The target was an AbrB family transcriptional regulator from the Parcubacteria group, with this sequence: MKPKPFGQHTLYGSTTVGARGQVVIPIKARRDLKLKAGEEMLVAGAHGRFLMIMKISEMKGIMEELAERISEFKKLASTAKK

The minibinder started from this sequence: SEEDDEETTLEVYSTKVGGVPILILIRKEDVTEETLRELRELLDELDEELREIVGEDGDSEEAVYRAAQIVLARFFIKAVLSENQ

A model of the two together, with the target as the first chain:
Amino acid sequence: MKPKPFGQHTLYGSTTVGARGQVVIPIKARRDLKLKAGEEMLVAGAHGRFLMIMKISEMKGIMEELAERISEFKKLASTAKK
Amino acid sequence: SEEDDEETTLEVYSTKVGGVPILILIRKEDVTEETLRELRELLDELDEELREIVGEDGDSEEAVYRAAQIVLARFFIKAVLSENQ
């Protein structure tokens, strides 16, 4: 009934880190992200607690979306300064 | 002193930013009530920093970049909190 508007999220389960640091991305996540063997991924740490993994080809679009959201906040803040 | 070789299990989440899914991994042992409380506090701190950036330095390239990082971190934290409520 209630749709998830922004920041939709999914828990795919868990994966175990192999002896050489390997991680197997769960099959459902690979299907949802349309990952194929050989896909280049960006792996970045965040806040000493998270690893973030995304297709490197989609990084620009993600940053543009975030910048657009920030621009919207700036417009609201500028209006409120009156 | 040899914990580096022990098995580590990661919880795998995703969130969508502009329709694009991003995977978020966190150690399963870190998903505790104490950590969830710390994440809620961090979310509040990030919200406060975002308001300061938007109100004071909203035009600089550095401020926009930092605000983008904060917004992204908020997506990650909310995903973990929602799945562990």

Every structure here was predicted, and every effect came from comparing computed interfaces, so nothing was measured.

The first mutant had glutamine in place of Leu23, on the binder's second strand, where leucine touched the target's Tyr12, Ile25, Leu33 and Ile53. When this mutation was modeled, the complex was destabilized, so the starting design remained the parent, the best design so far. Glutamine kept the backbone hydrogen bond to Ile53 but lost Tyr12 and Ile25. A polar amide probably suited that greasy patch poorly.

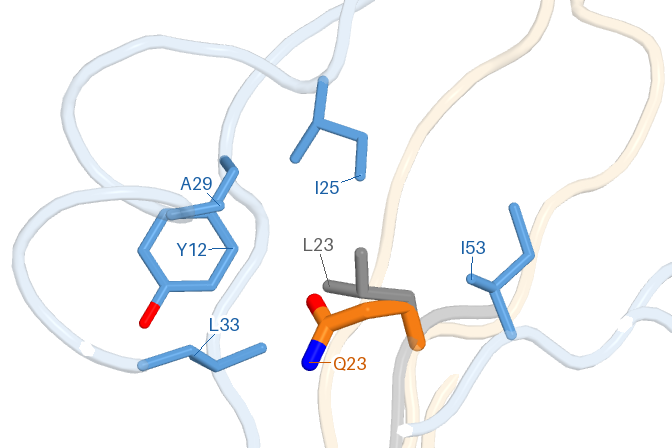
Glutamine (orange) in place of binder Leu23 (gray), with target Tyr12, Ile25, Leu33 and Ile53 (blue). Only one of the repeated predictions is pictured each time, with dashes for its possible hydrogen bonds; the description keeps to bonds found in a majority of the models.

Next came leucine in place of Ala68, which sat on the binder's second helix against target Leu66. This form was predicted to perform worse than the parent. The binder shifted, leucine found no lasting partner, and both binder strands lost touch with target Ile62. There may have been too little room for the larger side chain.

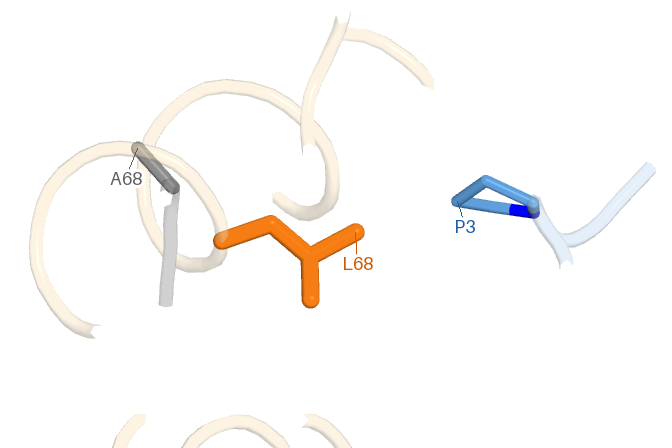
Leucine in place of binder Ala68, with the parent laid onto the new pose and target Pro3 drawn.

Farther along that helix, serine went in place of Ala79, which rested on target His9. Of the two designs, the better predicted binder was the parent. Serine still touched His9, so the contacts explained little, though its weaker preference for helices may have mattered.

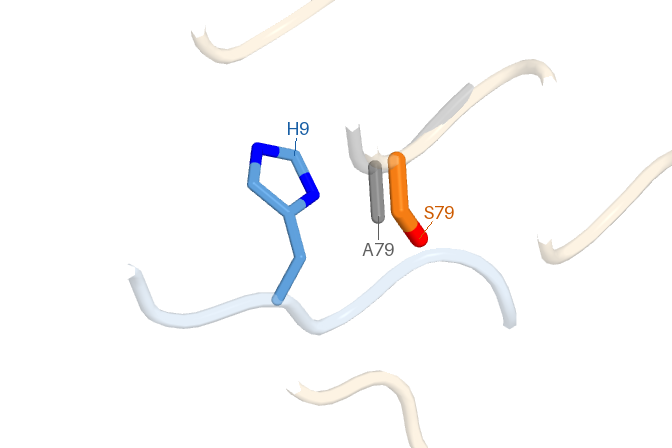
Serine in place of binder Ala79, with target His9.

A triple mutant on the binder's strands had histidine in place of Tyr13, threonine in place of Val20 and valine in place of Leu23. On the target, the tyrosine had touched Leu11, the original valine Glu58 and Ile62, and the leucine its greasy patch. The computed binding call was a large loss. Positions 13 and 20 kept their partners, while the shorter Val23 lost target Tyr12, Ile25 and Leu33. That made it a plausible culprit, though it was never tested alone.

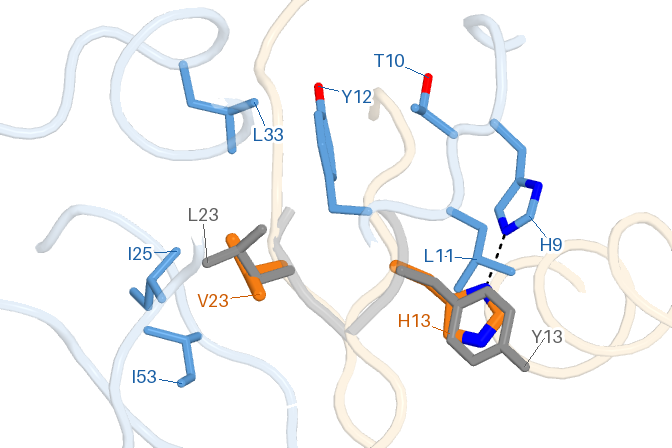
Valine in place of binder Leu23 and histidine in place of Tyr13, with target Leu11, Tyr12, Ile25 and Leu33.

Another mutant combined threonine in place of Val12, asparagine in place of Thr15 and valine in place of Leu72. On the binder's first strand, Val12 had met target Tyr12, Thr15 and Pro26, while binder Thr15 only grazed the target. The helical Leu72 had leaned on target Leu66. In short, binding was likely far worse. No reliable pose emerged, which left the new contacts and the cause uncertain.

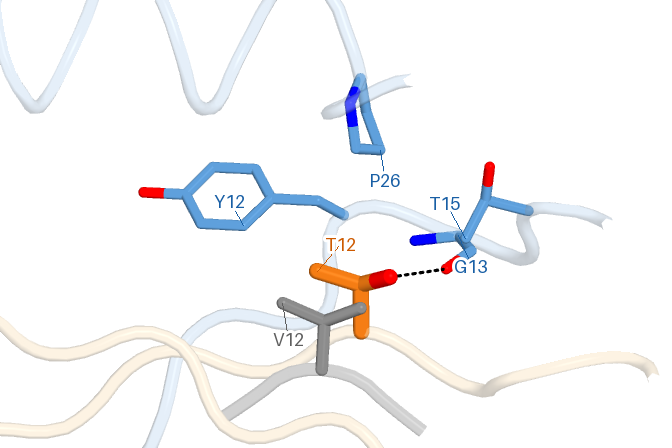
Threonine in place of binder Val12, with target Tyr12, Gly13, Thr15 and Pro26.

Then glycine went in place of the binder's Ala79, removing the methyl group beside target His9. With it, the binder likely ranked below the parent. The glycine backbone formed a hydrogen bond to His9, but that apparently did not offset lost packing and a more flexible helix.

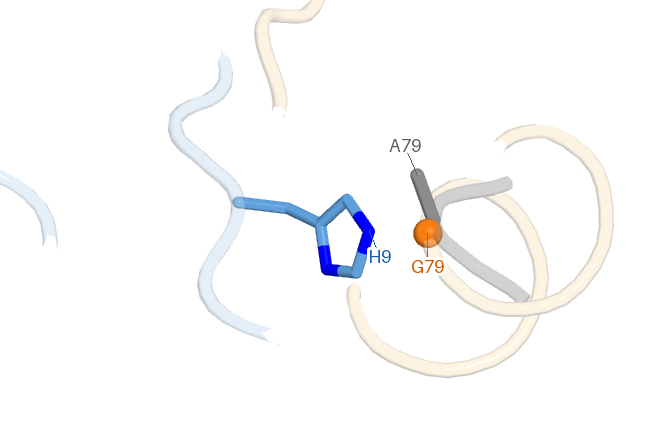
Glycine in place of binder Ala79, with target His9.

On the binder's second strand, serine went in place of Pro21, a neighbor of target Leu33. When this was modeled, the complex was essentially unaffected. Serine touched Leu33 too, suggesting that the contact did not need a proline ring. Such ties left the parent unchanged.

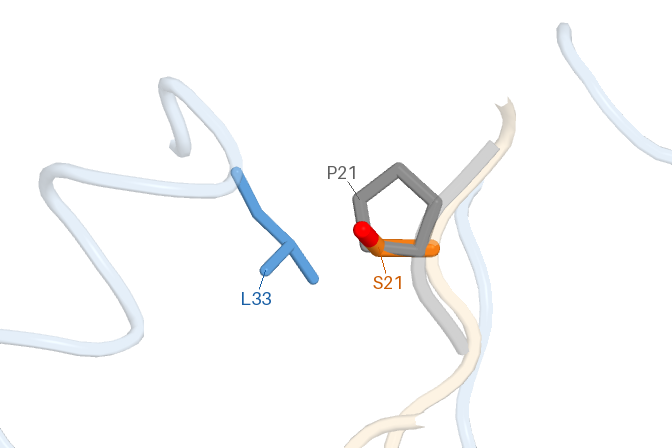
Serine in place of binder Pro21, with target Leu33.

Valine in place of the binder's Leu72, facing target Leu66, was then tried alone. This form was expected to perform worse than the parent. Valine still reached Leu66, but the adjacent binder Ala73 lost target His47. A shorter, beta-branched side chain probably fitted this helix less well, which may also have hurt the earlier triple mutant.

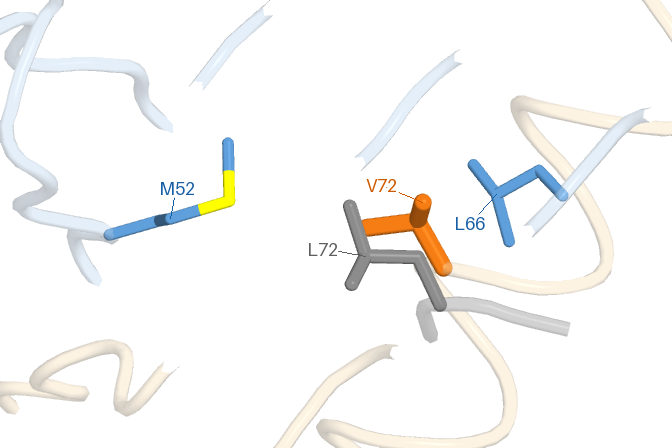
Valine in place of binder Leu72, with target Met52 and Leu66.

The next mutant had glycine in place of Thr8 and proline in place of Asp30, both in binder loops, plus alanine in place of Ile77 on the second helix. The old residues had, respectively, touched target Val17, skimmed Arg49 and rested on Phe50. Between parent and mutant, neither was the better predicted binder. Gly8 kept its backbone bond to Val17, while the other two made no steady contact. The pose shifted and the binder's first helix picked up target Met52 and Phe6, perhaps offsetting the losses.

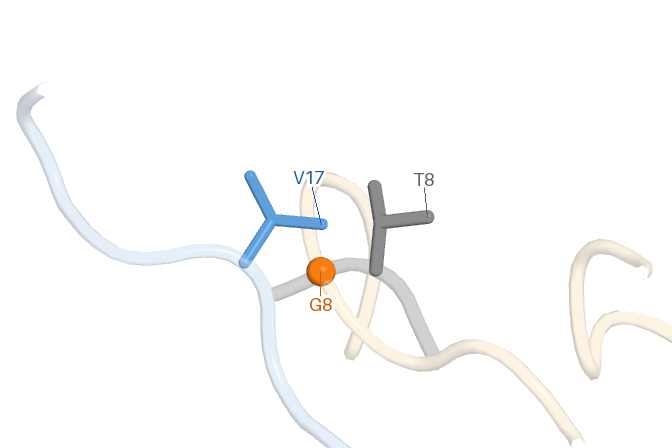
Glycine in place of binder Thr8, with target Val17.

Near the end of the binder's second helix, glutamate went in place of Ser82, which lay against target His9. The predicted binding call was a gain, and this mutant became the parent. Glutamate kept the packing and added a hydrogen bond to His9. Its longer reach and its carboxylate, a good partner for histidine, probably helped, although contacts also changed elsewhere.

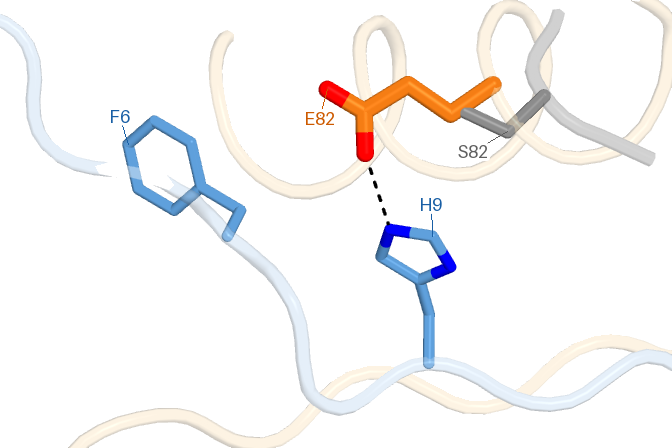
Glutamate in place of binder Ser82, with target Phe6 and His9.

On the same helix came alanine in place of Phe76, whose ring had pressed on target Ala46 and Met52. The short version was likely better binding, and the mutation was carried forward. Alanine only brushed Met52, while binder Leu46 gained target His47. The ring may have crowded this spot, so that trimming it let the helices settle.

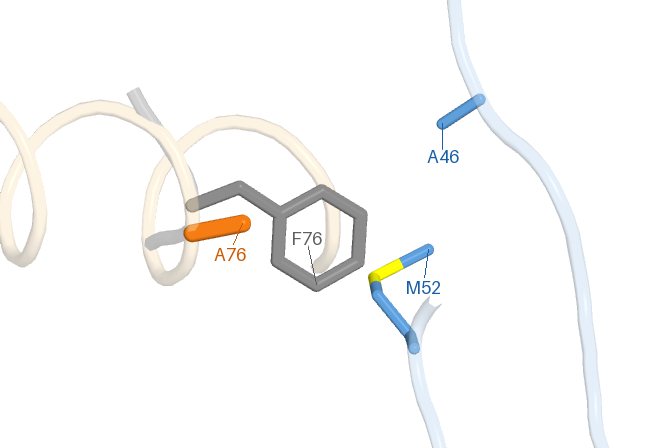
Alanine in place of binder Phe76, with target Ala46 and Met52.

Asparagine then went in place of the binder's Ala79, still nestled against target His9. With this mutation, the binder likely ranked far below the parent. Asparagine made a hydrogen bond to His9, but binder Glu82 lost its packing there and binder Glu83 lost target Leu11. Together with serine and glycine, this suggested that a small, nonpolar, helix-favoring residue mattered more here than an extra hydrogen bond.

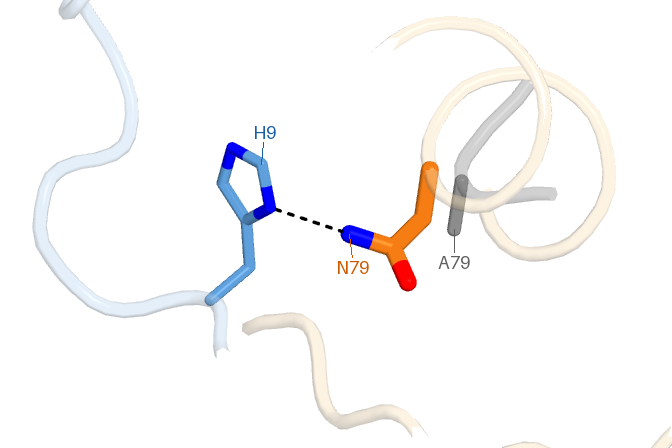
Asparagine in place of binder Ala79, with target His9.

Back on the binder's first strand, arginine went in place of Val12. Valine had paired its backbone with target Tyr12 and Gly13 and nestled among target Tyr12, Thr15 and Pro26. Once arginine was modeled, the complex was destabilized. It added hydrogen bonds to the target backbone, including at Ser14 and Val24, but stopped packing against Tyr12. Accommodating a long, charged side chain probably cost more than those bonds returned.

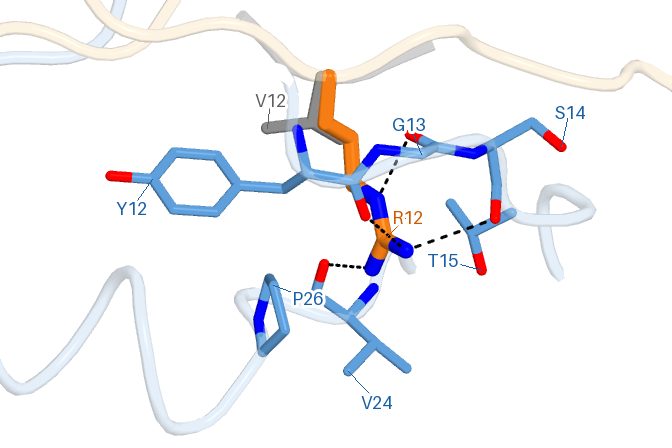
Arginine in place of binder Val12, with target Tyr12 through Thr15, Val24 and Pro26.

Along that strand, isoleucine went in place of binder Thr15, which only skimmed target Gln8 and His9. This form was predicted to perform on a par with the parent. Isoleucine made equally faint contact, so its extra hydrophobic surface probably had little to bury against.

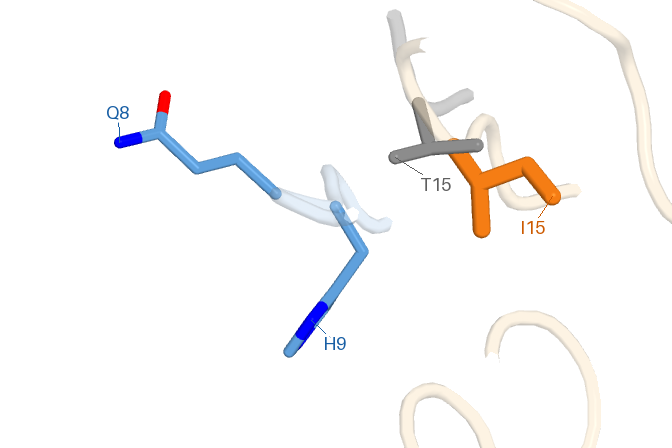
Isoleucine in place of binder Thr15, with target Gln8 and His9.

Threonine in place of binder Val12 now appeared alone, where valine touched target Tyr12, Thr15 and Pro26. Of parent and mutant, neither was expected to bind better. Threonine kept the backbone pairing and Pro26, trading the other packing for a hydrogen bond to the backbone of target Gly13. Its valine-like shape probably made that trade tolerable.

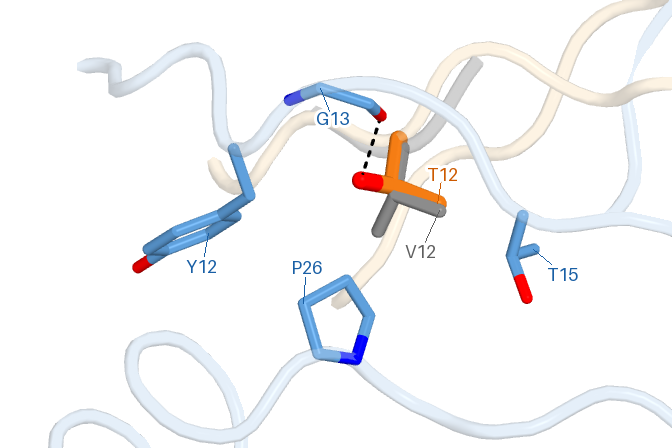
Threonine in place of binder Val12, with target Tyr12, Gly13, Thr15 and Pro26.

Then came phenylalanine in place of Ser14, asparagine in place of Lys16 and tyrosine in place of Phe75. On the binder's first strand, the serine had bonded to target Thr10 and Tyr12, and the lysine backbone to target Gln8. The helical Phe75 had grazed target Leu66 and Arg69. The computed binding call was a loss. Phe14 spread across target Lys4, Thr10, Tyr12 and Leu33, but the hydrogen bonds to Tyr12 and Gln8 disappeared, and binder Tyr75 stayed peripheral. Weakened strand pairing was one possible cause, though no single mutation could be blamed.

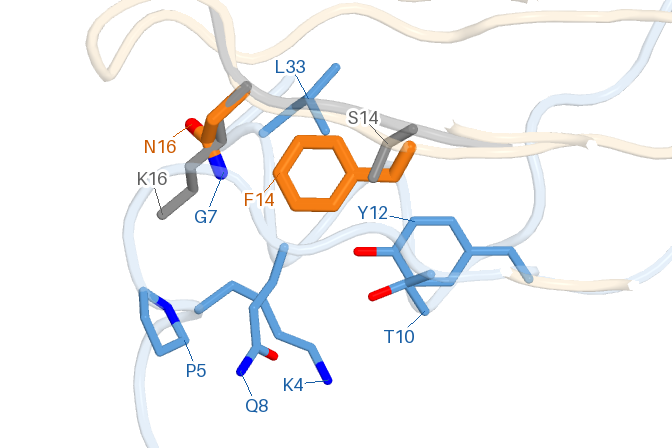
Phenylalanine in place of binder Ser14 and asparagine in place of Lys16, with target Lys4, Gln8, Thr10 and Tyr12.

Another mutant had alanine in place of Glu11 on the binder's first strand, glycine in place of Thr35 on its first helix and methionine in place of Ala67 on its second. On the target, the glutamate had brushed Leu11, Gly13 and Ser14, the threonine had touched Arg49, and the old alanine Ile70. In brief, binding was likely better, and all three mutations joined the parent. Ala11 and Gly35 made only glancing contact, while Met67 lay against target Ile70. Flexible methionine may have covered that hydrophobic side chain more fully, but the three effects could not be separated.

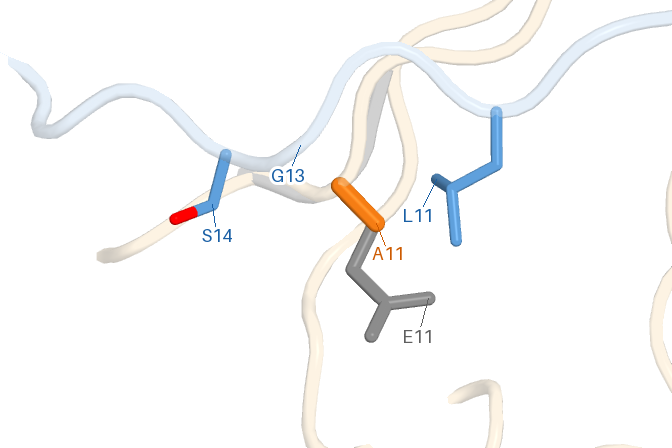
Alanine in place of binder Glu11, with target Leu11, Gly13 and Ser14.

On the binder's first helix, lysine went in place of Glu38, which formed a salt bridge with target Arg49. With the charge reversed, the binder likely ranked alongside the parent. The bridge vanished and lysine hardly reached Arg49, while binder Leu39 regained target Phe50. Either the bridge contributed little or new packing made up for it.

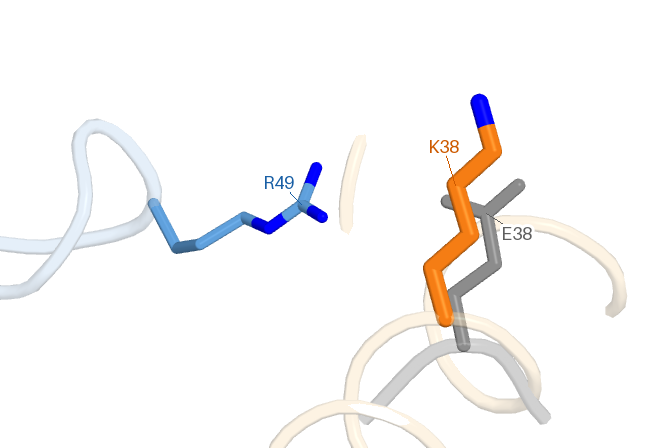
Lysine in place of binder Glu38, with target Arg49.

Alanine then went in place of the binder's Ser14, which paired with the backbone of target Thr10 and touched target Tyr12. When this was modeled, the complex was about as stable as before. Alanine preserved both contacts, so the hydroxyl seemed dispensable.

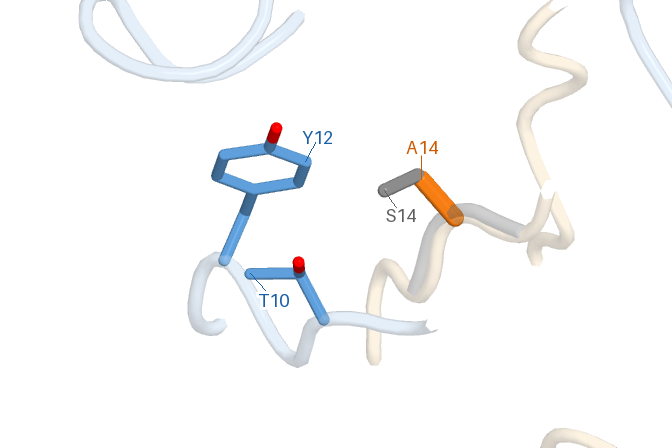
Alanine in place of binder Ser14, with target Thr10 and Tyr12.

The best design overall carried Ala11, Gly35, Met67, Ala76 and Glu82. It was predicted to bind far better than the start, with a confidently modeled interface, and had this sequence: SEEDDEETTLAVYSTKVGGVPILILIRKEDVTEEGLRELRELLDELDEELREIVGEDGDSEEAVYRMAQIVLARFAIKAVLEENQ

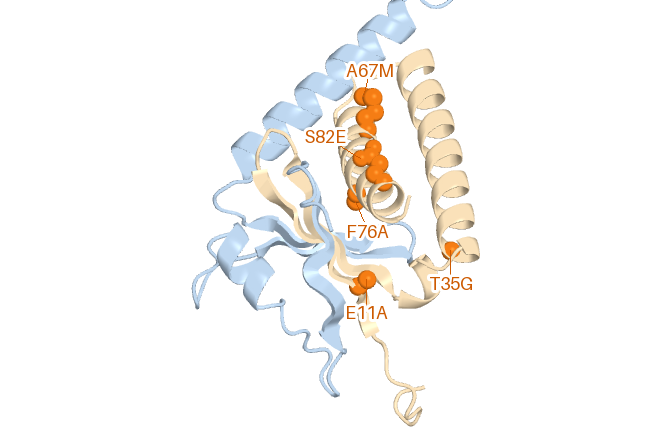
The whole final complex, with the target pale blue, the binder pale orange and the mutated side chains as orange spheres.

So what did this target want? The predictions favored a binder that paired backbones with it, through binder positions 8, 10, 12 and 14 along target Thr10 to Val17, and positions 23 and 25 along target Ile53 and Leu51. On those binder strands, they favored leucine at 23, reaching target Ile25 and Leu33, and compact valine or threonine at 12, while serine or alanine sufficed at 14.

On the binder's second helix, they favored leucine at 72 against target Leu66, alanine at 68, 76 and 79, and glutamate at 82, hydrogen-bonded to target His9. Methionine at 67, against target Ile70, was supported only as part of a group. The things to avoid, by these predictions, were a polar or possibly a shorter residue at 23, arginine at 12, valine at 72, bulk at 68 or 76, and glycine or polar side chains at 79. Added hydrogen bonds seemed to help only where the packing survived.